Side-chain fit between a nanobody and a lipocalin-like protein

A surface that mixes hydrophobic side chains with acidic ones poses a chemical problem: a binder must cover the first without stripping the second of water and leaving them unpaired. The site considered here, formed mostly by strands and loops of a lipocalin-like domain-containing protein from Gammaproteobacteria, is such a surface.

The target sequence is MSEQYNRALLAGRWYRMEMNDVGHQLVEYAELCLDGSFEFSFVEQTSQGEIVSQIIELGDWGLVGDIHFTITQEEVVDGEHYRADLNDENNYQAYKVLALDSQIFKYQHIVSNEVFILRRVVDKIGHC

The starting binder, a nanobody, is QVQLQESGGGLVQPGGSLRLSCAASGFTFSKAYMSWVRQAPGEGREWVSGINGKTGSTDYADSVKGRFTIARDNVKNTLYLLMDSLKSDDTAVYYCAKVNGLSPDGPGRSSISWGQGTQVTVSS

Backbone model:
Amino acid sequence: MSEQYNRALLAGRWYRMEMNDVGHQLVEYAELCLDGSFEFSFVEQTSQGEIVSQIIELGDWGLVGDIHFTITQEEVVDGEHYRADLNDENNYQAYKVLALDSQIFKYQHIVSNEVFILRRVVDKIGHC
Amino acid sequence: QVQLQESGGGLVQPGGSLRLSCAASGFTFSKAYMSWVRQAPGEGREWVSGINGKTGSTDYADSVKGRFTIARDNVKNTLYLLMDSLKSDDTAVYYCAKVNGLSPDGPGRSSISWGQGTQVTVSS
Repeated sequence: MSEQYNRALLAGRWYRMEMNDVGHQLVEYAELCLDGSFEFSFVEQTSQGEIVSQIIELGDWGLVGDIHFTITQEEVVDGEHYRADLNDENNYQAYKVLALDSQIFKYQHIVSNEVFILRRVVDKIGHC
Repeated sequence: QVQLQESGGGLVQPGGSLRLSCAASGFTFSKAYMSWVRQAPGEGREWVSGINGKTGSTDYADSVKGRFTIARDNVKNTLYLLMDSLKSDDTAVYYCAKVNGLSPDGPGRSSISWGQGTQVTVSS
């Protein structure tokens, strides 16, 4: 039987960071709002914290059972705003939730099988 | 089109020195974020050193600090790795890498251009 996950528990602010093969930090912040909107911030920065590249995605998210899904409506690439091409399949993503609690969000992309682990951020109120 | 070609590898005795070069084209070299990355047989890639495109600041893995120096020549569009006090652990293929920024198709990942590599062998 598939798991049922709590949408209200998925709402909030989430974070992950990893180091890549060239010594840069890849940082993701994710804010999922109860109204169904999201903001994802992706930053590549040097080991000294200098920003190499930044992408912000804005759109709509959902959760049905163990499936988390997103539709990207807008991107901000290095400060420039672009409307998403809704004919581009890359703006539609779905993930299987593997774990979700007050501190951890783990999910797997349904096509690539890539797994991500995010930790909840609780230090201040987001945009929601 | 980004092109990177490493050279200057070879066989050297422990305690010896070597200079690697990476001839670069297809991008604005003086603004690029570039790195040296090495891979020993049967191991994953290990970051060695990097240079910040905006400031020219350099950084090094702890395993090479004080022994290796990254440098660039913006007139010749060439990245260098000056290696001193070489050890058998430094035996690897050395790759030049140019960071293109976050990938639009997967913004959680860098887009990176790699050279073909040059072999460095430190033989006892």

Numbering runs sequentially along each chain and follows no antibody scheme. All structures are computed, and each effect comes from comparing predicted interfaces rather than from measurement.

The Y33F, D105G, P107A mutant's predicted grip on the target is tighter than the starting design's. In CDR1, F33 keeps the tyrosine's contacts with target H24, T46 and V52. In CDR3, G105 trades a faint contact with target N90 for a backbone hydrogen bond to E57, while A107 gives up target F42 and I55 for a backbone bond to R16. Binder P104 now meets target I55, and binder S110 loses its bond to target N20. Removing a carboxylate near an acidic surface may help, but no change can be credited alone. This mutant becomes the working design.

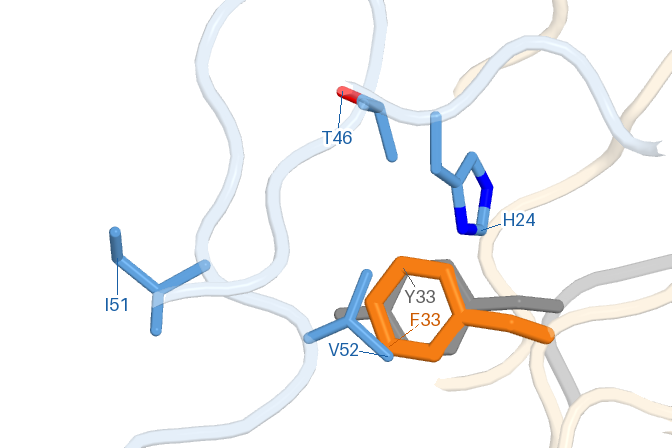
Y33F is shown with target H24, T46, I51 and V52, with the old side chain gray, the new one orange and the target's residues blue. The close-ups each come from a single predicted structure, whose polar contacts are dashed; the text counts only contacts that most of the models share.

Once S57T, L102Y and G108I are introduced, the nanobody is predicted to become a far weaker binder. T57 exchanges a hydrogen bond to target Q48 for contact with E50, Y102 loses the leucine's packing against target S53 and Q54, and I108 only grazes the target. The pose shifts, bringing binder R109 close to the like-charged target R16. The blame cannot be apportioned, and none of these changes is kept.

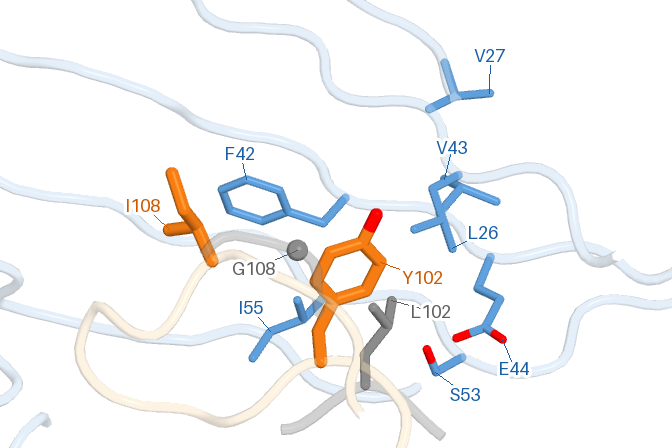
L102Y and G108I are shown with target F42, V43, E44, S53 and I55.

The next mutant modeled is P104Y, and it appears to impair binding. The proline rests on target I55, whereas the tyrosine reaches E75 and hydrogen-bonds to N91. Binder G105 loses its backbone bond to target E57, which may outweigh these gains and others at target V22. The working design stays as it is.

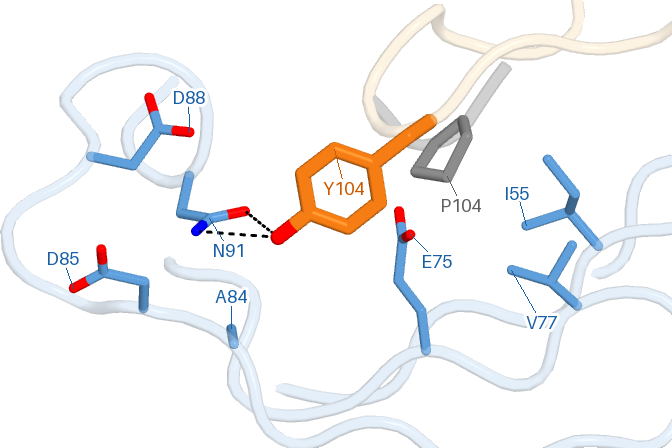
P104Y is shown with target I55, E75, V77 and N91.

When introduced into the working design, V99Y severely impairs predicted binding. The valine lies against target V22 and H24, and with tyrosine the binder can no longer be placed reliably. The ring is probably too large for this space, and valine stays.

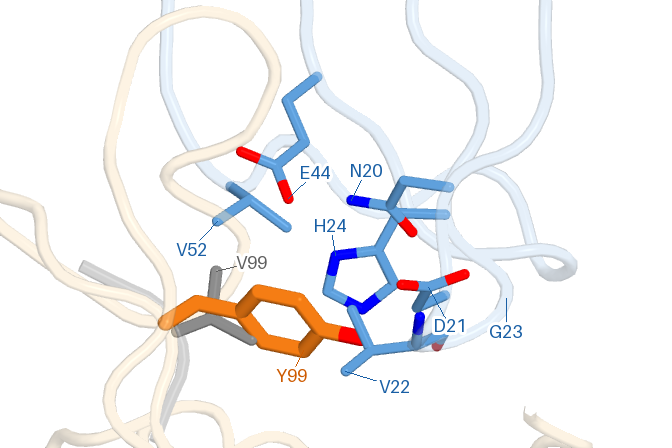
V99Y is laid onto the earlier pose, beside target V22, H24 and V52.

D59Q, G101H and G105H together are estimated to diminish binding greatly. In the working design, D59 hydrogen-bonds to target S47, G101 brushes target E44 and S53, and the G105 backbone bonds to target E57. The mutant has no dependable pose and is set aside. Replacing glycines may crowd or stiffen CDR3, though the change at binder position 59 could also matter.

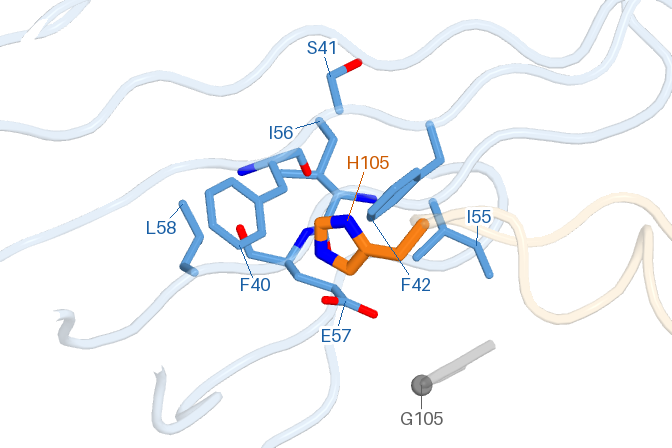
G105H is laid onto the earlier pose, beside target F42, I55 and E57.

The computed effect of S35Y on binding is strongly detrimental. The small serine sits against target V22, whereas the tyrosine mutant finds no convincing placement. Lack of room is the likely cause, and serine is retained.

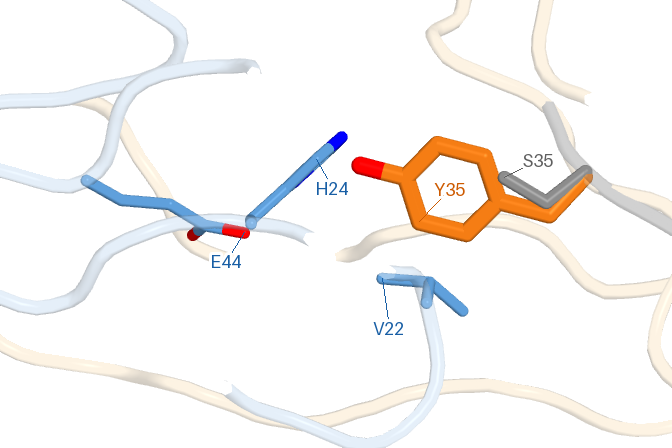
S35Y is laid onto the earlier pose, beside target V22, H24 and E44.

The L102F mutant's modeled grip is tighter than before. Like leucine, phenylalanine lies across target F42, V43, E44, S53, Q54 and I55 and bonds to S53 through its backbone, but its flat ring plausibly covers these strands better. Nearby contacts rearrange: binder V99 trades target V22 for V52, binder P104 trades target I55 for V77, and binder F33 leaves target H24. The binder's G105 also gains a backbone bond to target N90. L102F joins the working design.

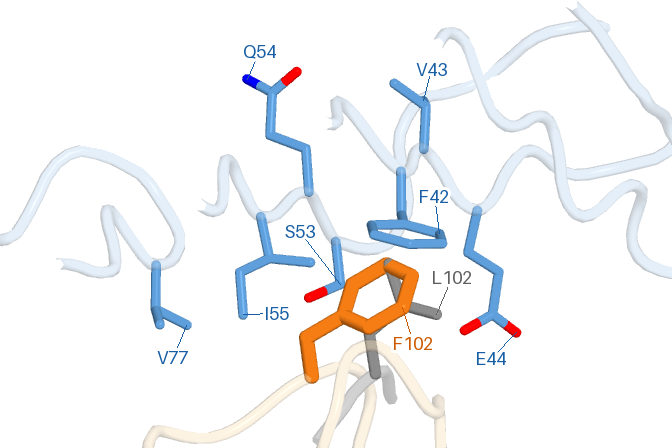
L102F is shown with target F42, V43, E44, S53, Q54 and I55.

Once T58H is introduced, the nanobody is expected to be neither a noticeably tighter nor a weaker binder. This CDR2 position hydrogen-bonds to target Q48 through its backbone with either residue, which probably explains why the side chain matters little. Threonine stays.

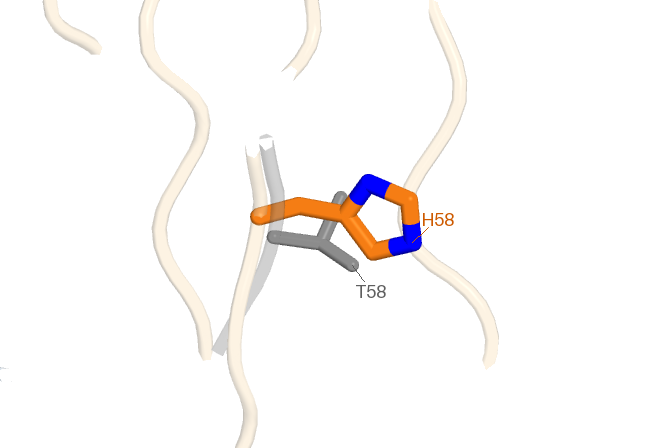
T58H is shown with no target residue near enough to draw.

A97L, when modeled, appears to impair binding. Both alanine and leucine, at the base of CDR3, make only glancing contact with target V22. Although binder S110 gains contact with target L26, hydrogen bonds are lost from binder W47 to target V22 and from binder G105 to target N90. The added bulk may therefore disturb the interface indirectly, and the change is dropped.

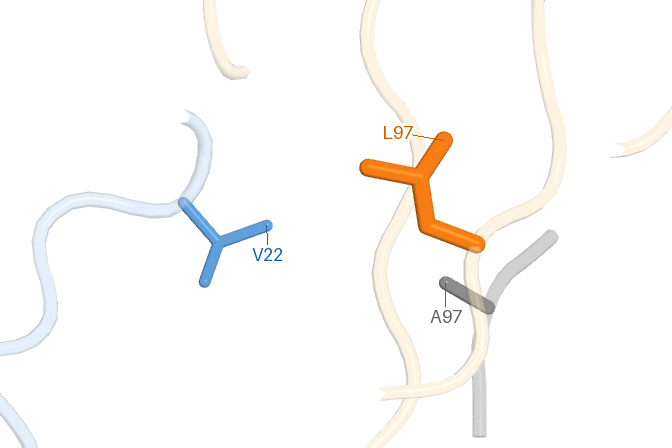
A97L is shown with target V22.

When introduced together, F33W, F102Y and G105V sharply impair predicted binding. W33 adds contact with target E50, but in a shifted pose Y102 leaves target S53, Q54 and I55 and hydrogen-bonds to R16. V105 touches target N90 without the glycine's backbone bonds to E75 and N90, and binder D59 loses target S47 and Q48. Tyrosine at 102 again accompanies a displaced binder, though its role is not isolated. The working design is unchanged.

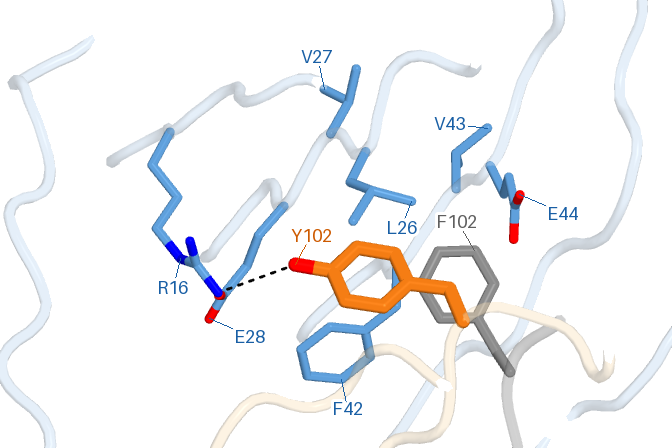
F102Y is shown with the old binder laid onto the new pose, beside target R16, L26, V27 and F42.

S110K is estimated to diminish binding greatly. The CDR3 serine hydrogen-bonds to target E44, and although lysine could in principle pair with that acid, no reliable complex emerges. The position seems to need a short donor more than a complementary charge, so serine remains.

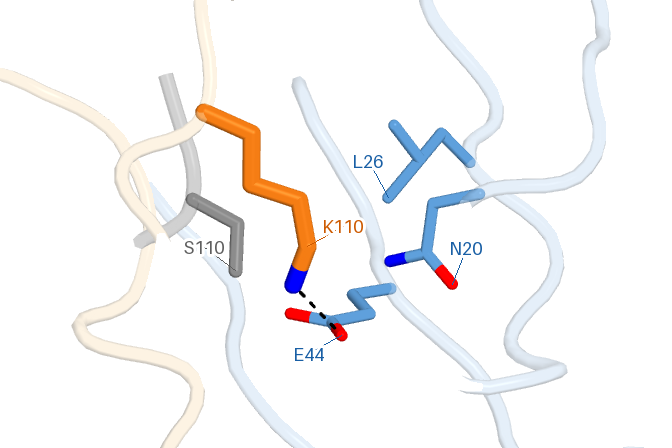
S110K is shown with target N20, L26 and E44.

The predicted effect of F102R is strongly detrimental. Arginine forms a salt bridge with target E57 but keeps only F42 from the patch that phenylalanine covers. As the pose shifts, binder R45 loses its salt bridge to target D21, and binder R109 pairs with target E18 while approaching the like-charged R16. New ion pairs apparently cannot replace broad nonpolar packing, and the change is discarded.

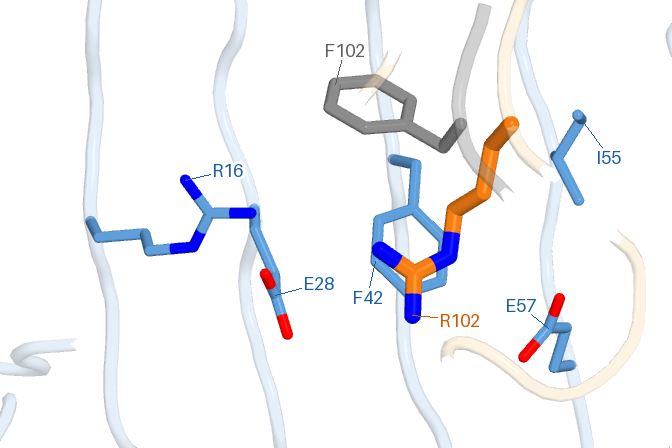
F102R is shown with the old binder laid onto the new pose, beside target R16, F42, I55 and E57.

The G108M mutant's computed grip is looser than before. Methionine settles against target F40, F42 and E57, but the glycine's backbone bond to E57 disappears, as does the bond from binder G105 to target N90. These backbone interactions of CDR3 seem worth more than the added packing, and glycine is kept.

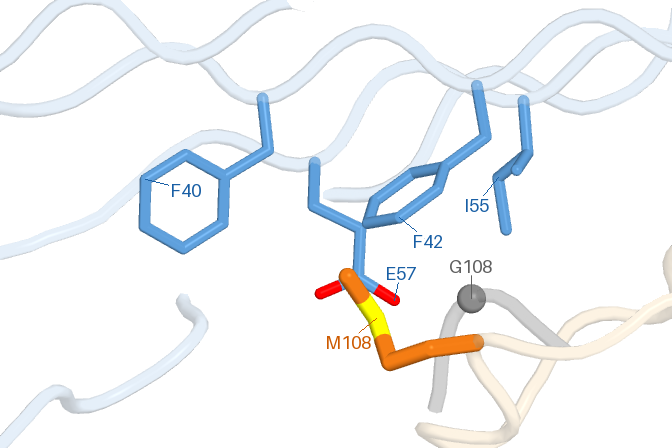
G108M is shown with target F40, F42, I55 and E57.

Once V99Y, G101Y and G108I are introduced, the nanobody is predicted to become a much weaker binder. Larger side chains replace a valine that meets target H24 and V52, a glycine close to target E44 and S53, and the glycine bonded to target E57. No trustworthy pose results, and the mutant is rejected. V99Y alone was highly damaging earlier and may suffice here.

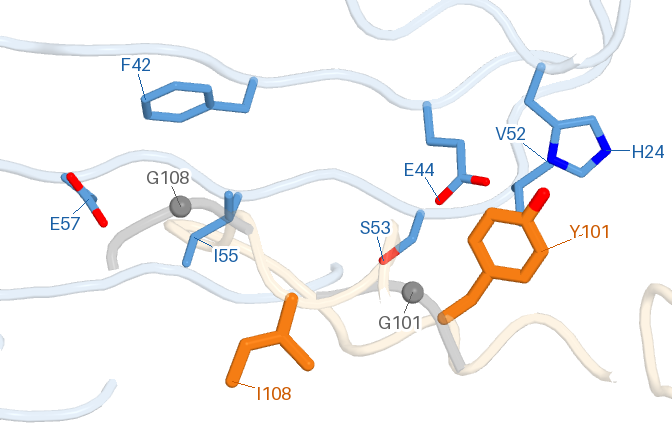
G108I and G101Y are laid onto the earlier pose, beside target F42, E44, S53 and E57.

What is modeled next is P104I, and it appears to enhance binding. Isoleucine keeps the proline's contacts with target V77 and Y82 and adds E75. A branched aliphatic group may fill this spot without the lost backbone bond seen with tyrosine, although that change was tested before L102F. P104I is carried forward.

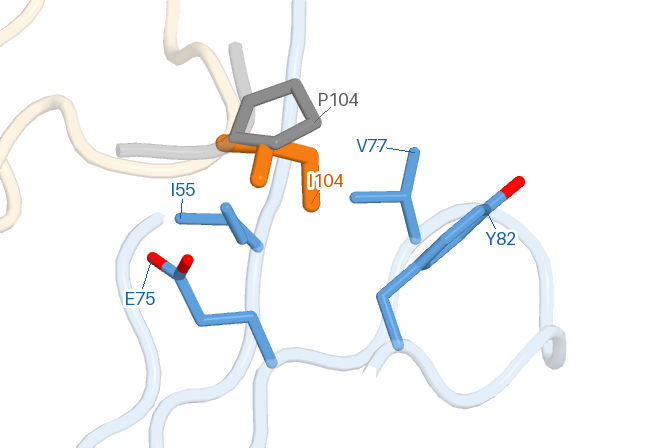
P104I is shown with target I55, E75, V77 and Y82.

When introduced into this binder, F33L severely impairs predicted binding. Phenylalanine rests against target T46 and V52, and the leucine mutant cannot be positioned with confidence. Hydrophobicity alone thus seems insufficient, and the reach or flat face of a ring may be needed. Phenylalanine stays.

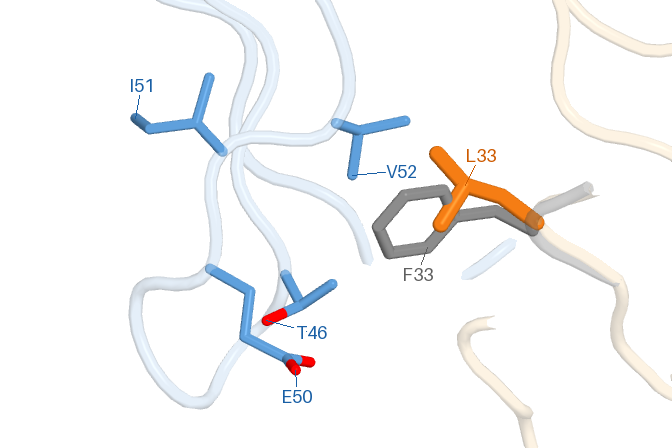
F33L is laid onto the earlier pose, beside target T46, E50, I51 and V52.

The best design overall carries Y33F, L102F, P104I, D105G and P107A. Its interface is modeled with confidence, and it is predicted to bind far better than the starting nanobody.

Its sequence is QVQLQESGGGLVQPGGSLRLSCAASGFTFSKAFMSWVRQAPGEGREWVSGINGKTGSTDYADSVKGRFTIARDNVKNTLYLLMDSLKSDDTAVYYCAKVNGFSIGGAGRSSISWGQGTQVTVSS

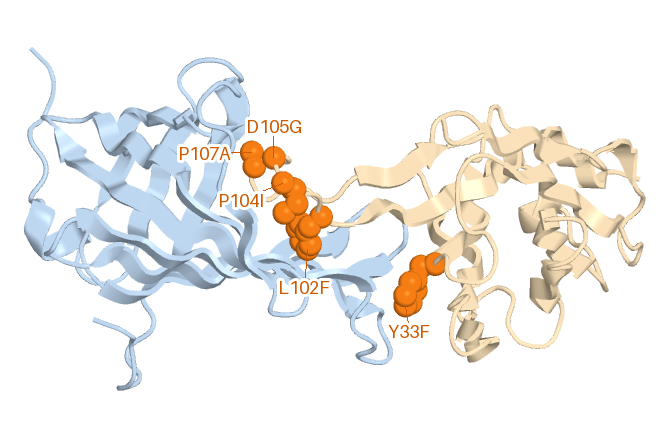
The final complex is shown with the target pale blue, the binder pale orange and the side chains that differ from the start as orange spheres.

The predictions favor a binder that covers the target's strands with well-fitted nonpolar side chains: phenylalanine at 102 over the target patch around F42 and I55, isoleucine at 104 against target E75, V77 and Y82, and an aromatic ring at 33 on target T46 and V52. Near target V22 and H24 they favor compact residues, namely binder S35, A97 and V99, alongside the framework contacts of V37 and W47.

For the acidic groups, the favored design supplies precisely placed partners. Binder G105 and G108 offer their backbones to target E75 and E57, the short binder S110 bonds to target E44, and binder R45 and R109 form salt bridges with target D21 and E114. CDR2 adds hydrogen bonds to target S47, Q48 and E50. The predictions argue against added bulk at binder positions 35, 97, 99 and 108, leucine at 33, tyrosine at 104, and long cationic side chains at 102 or 110, despite the acidity of the site. Tyrosine at 102 and larger residues at 101 and 105 are also suspect, though only on the evidence of combined changes.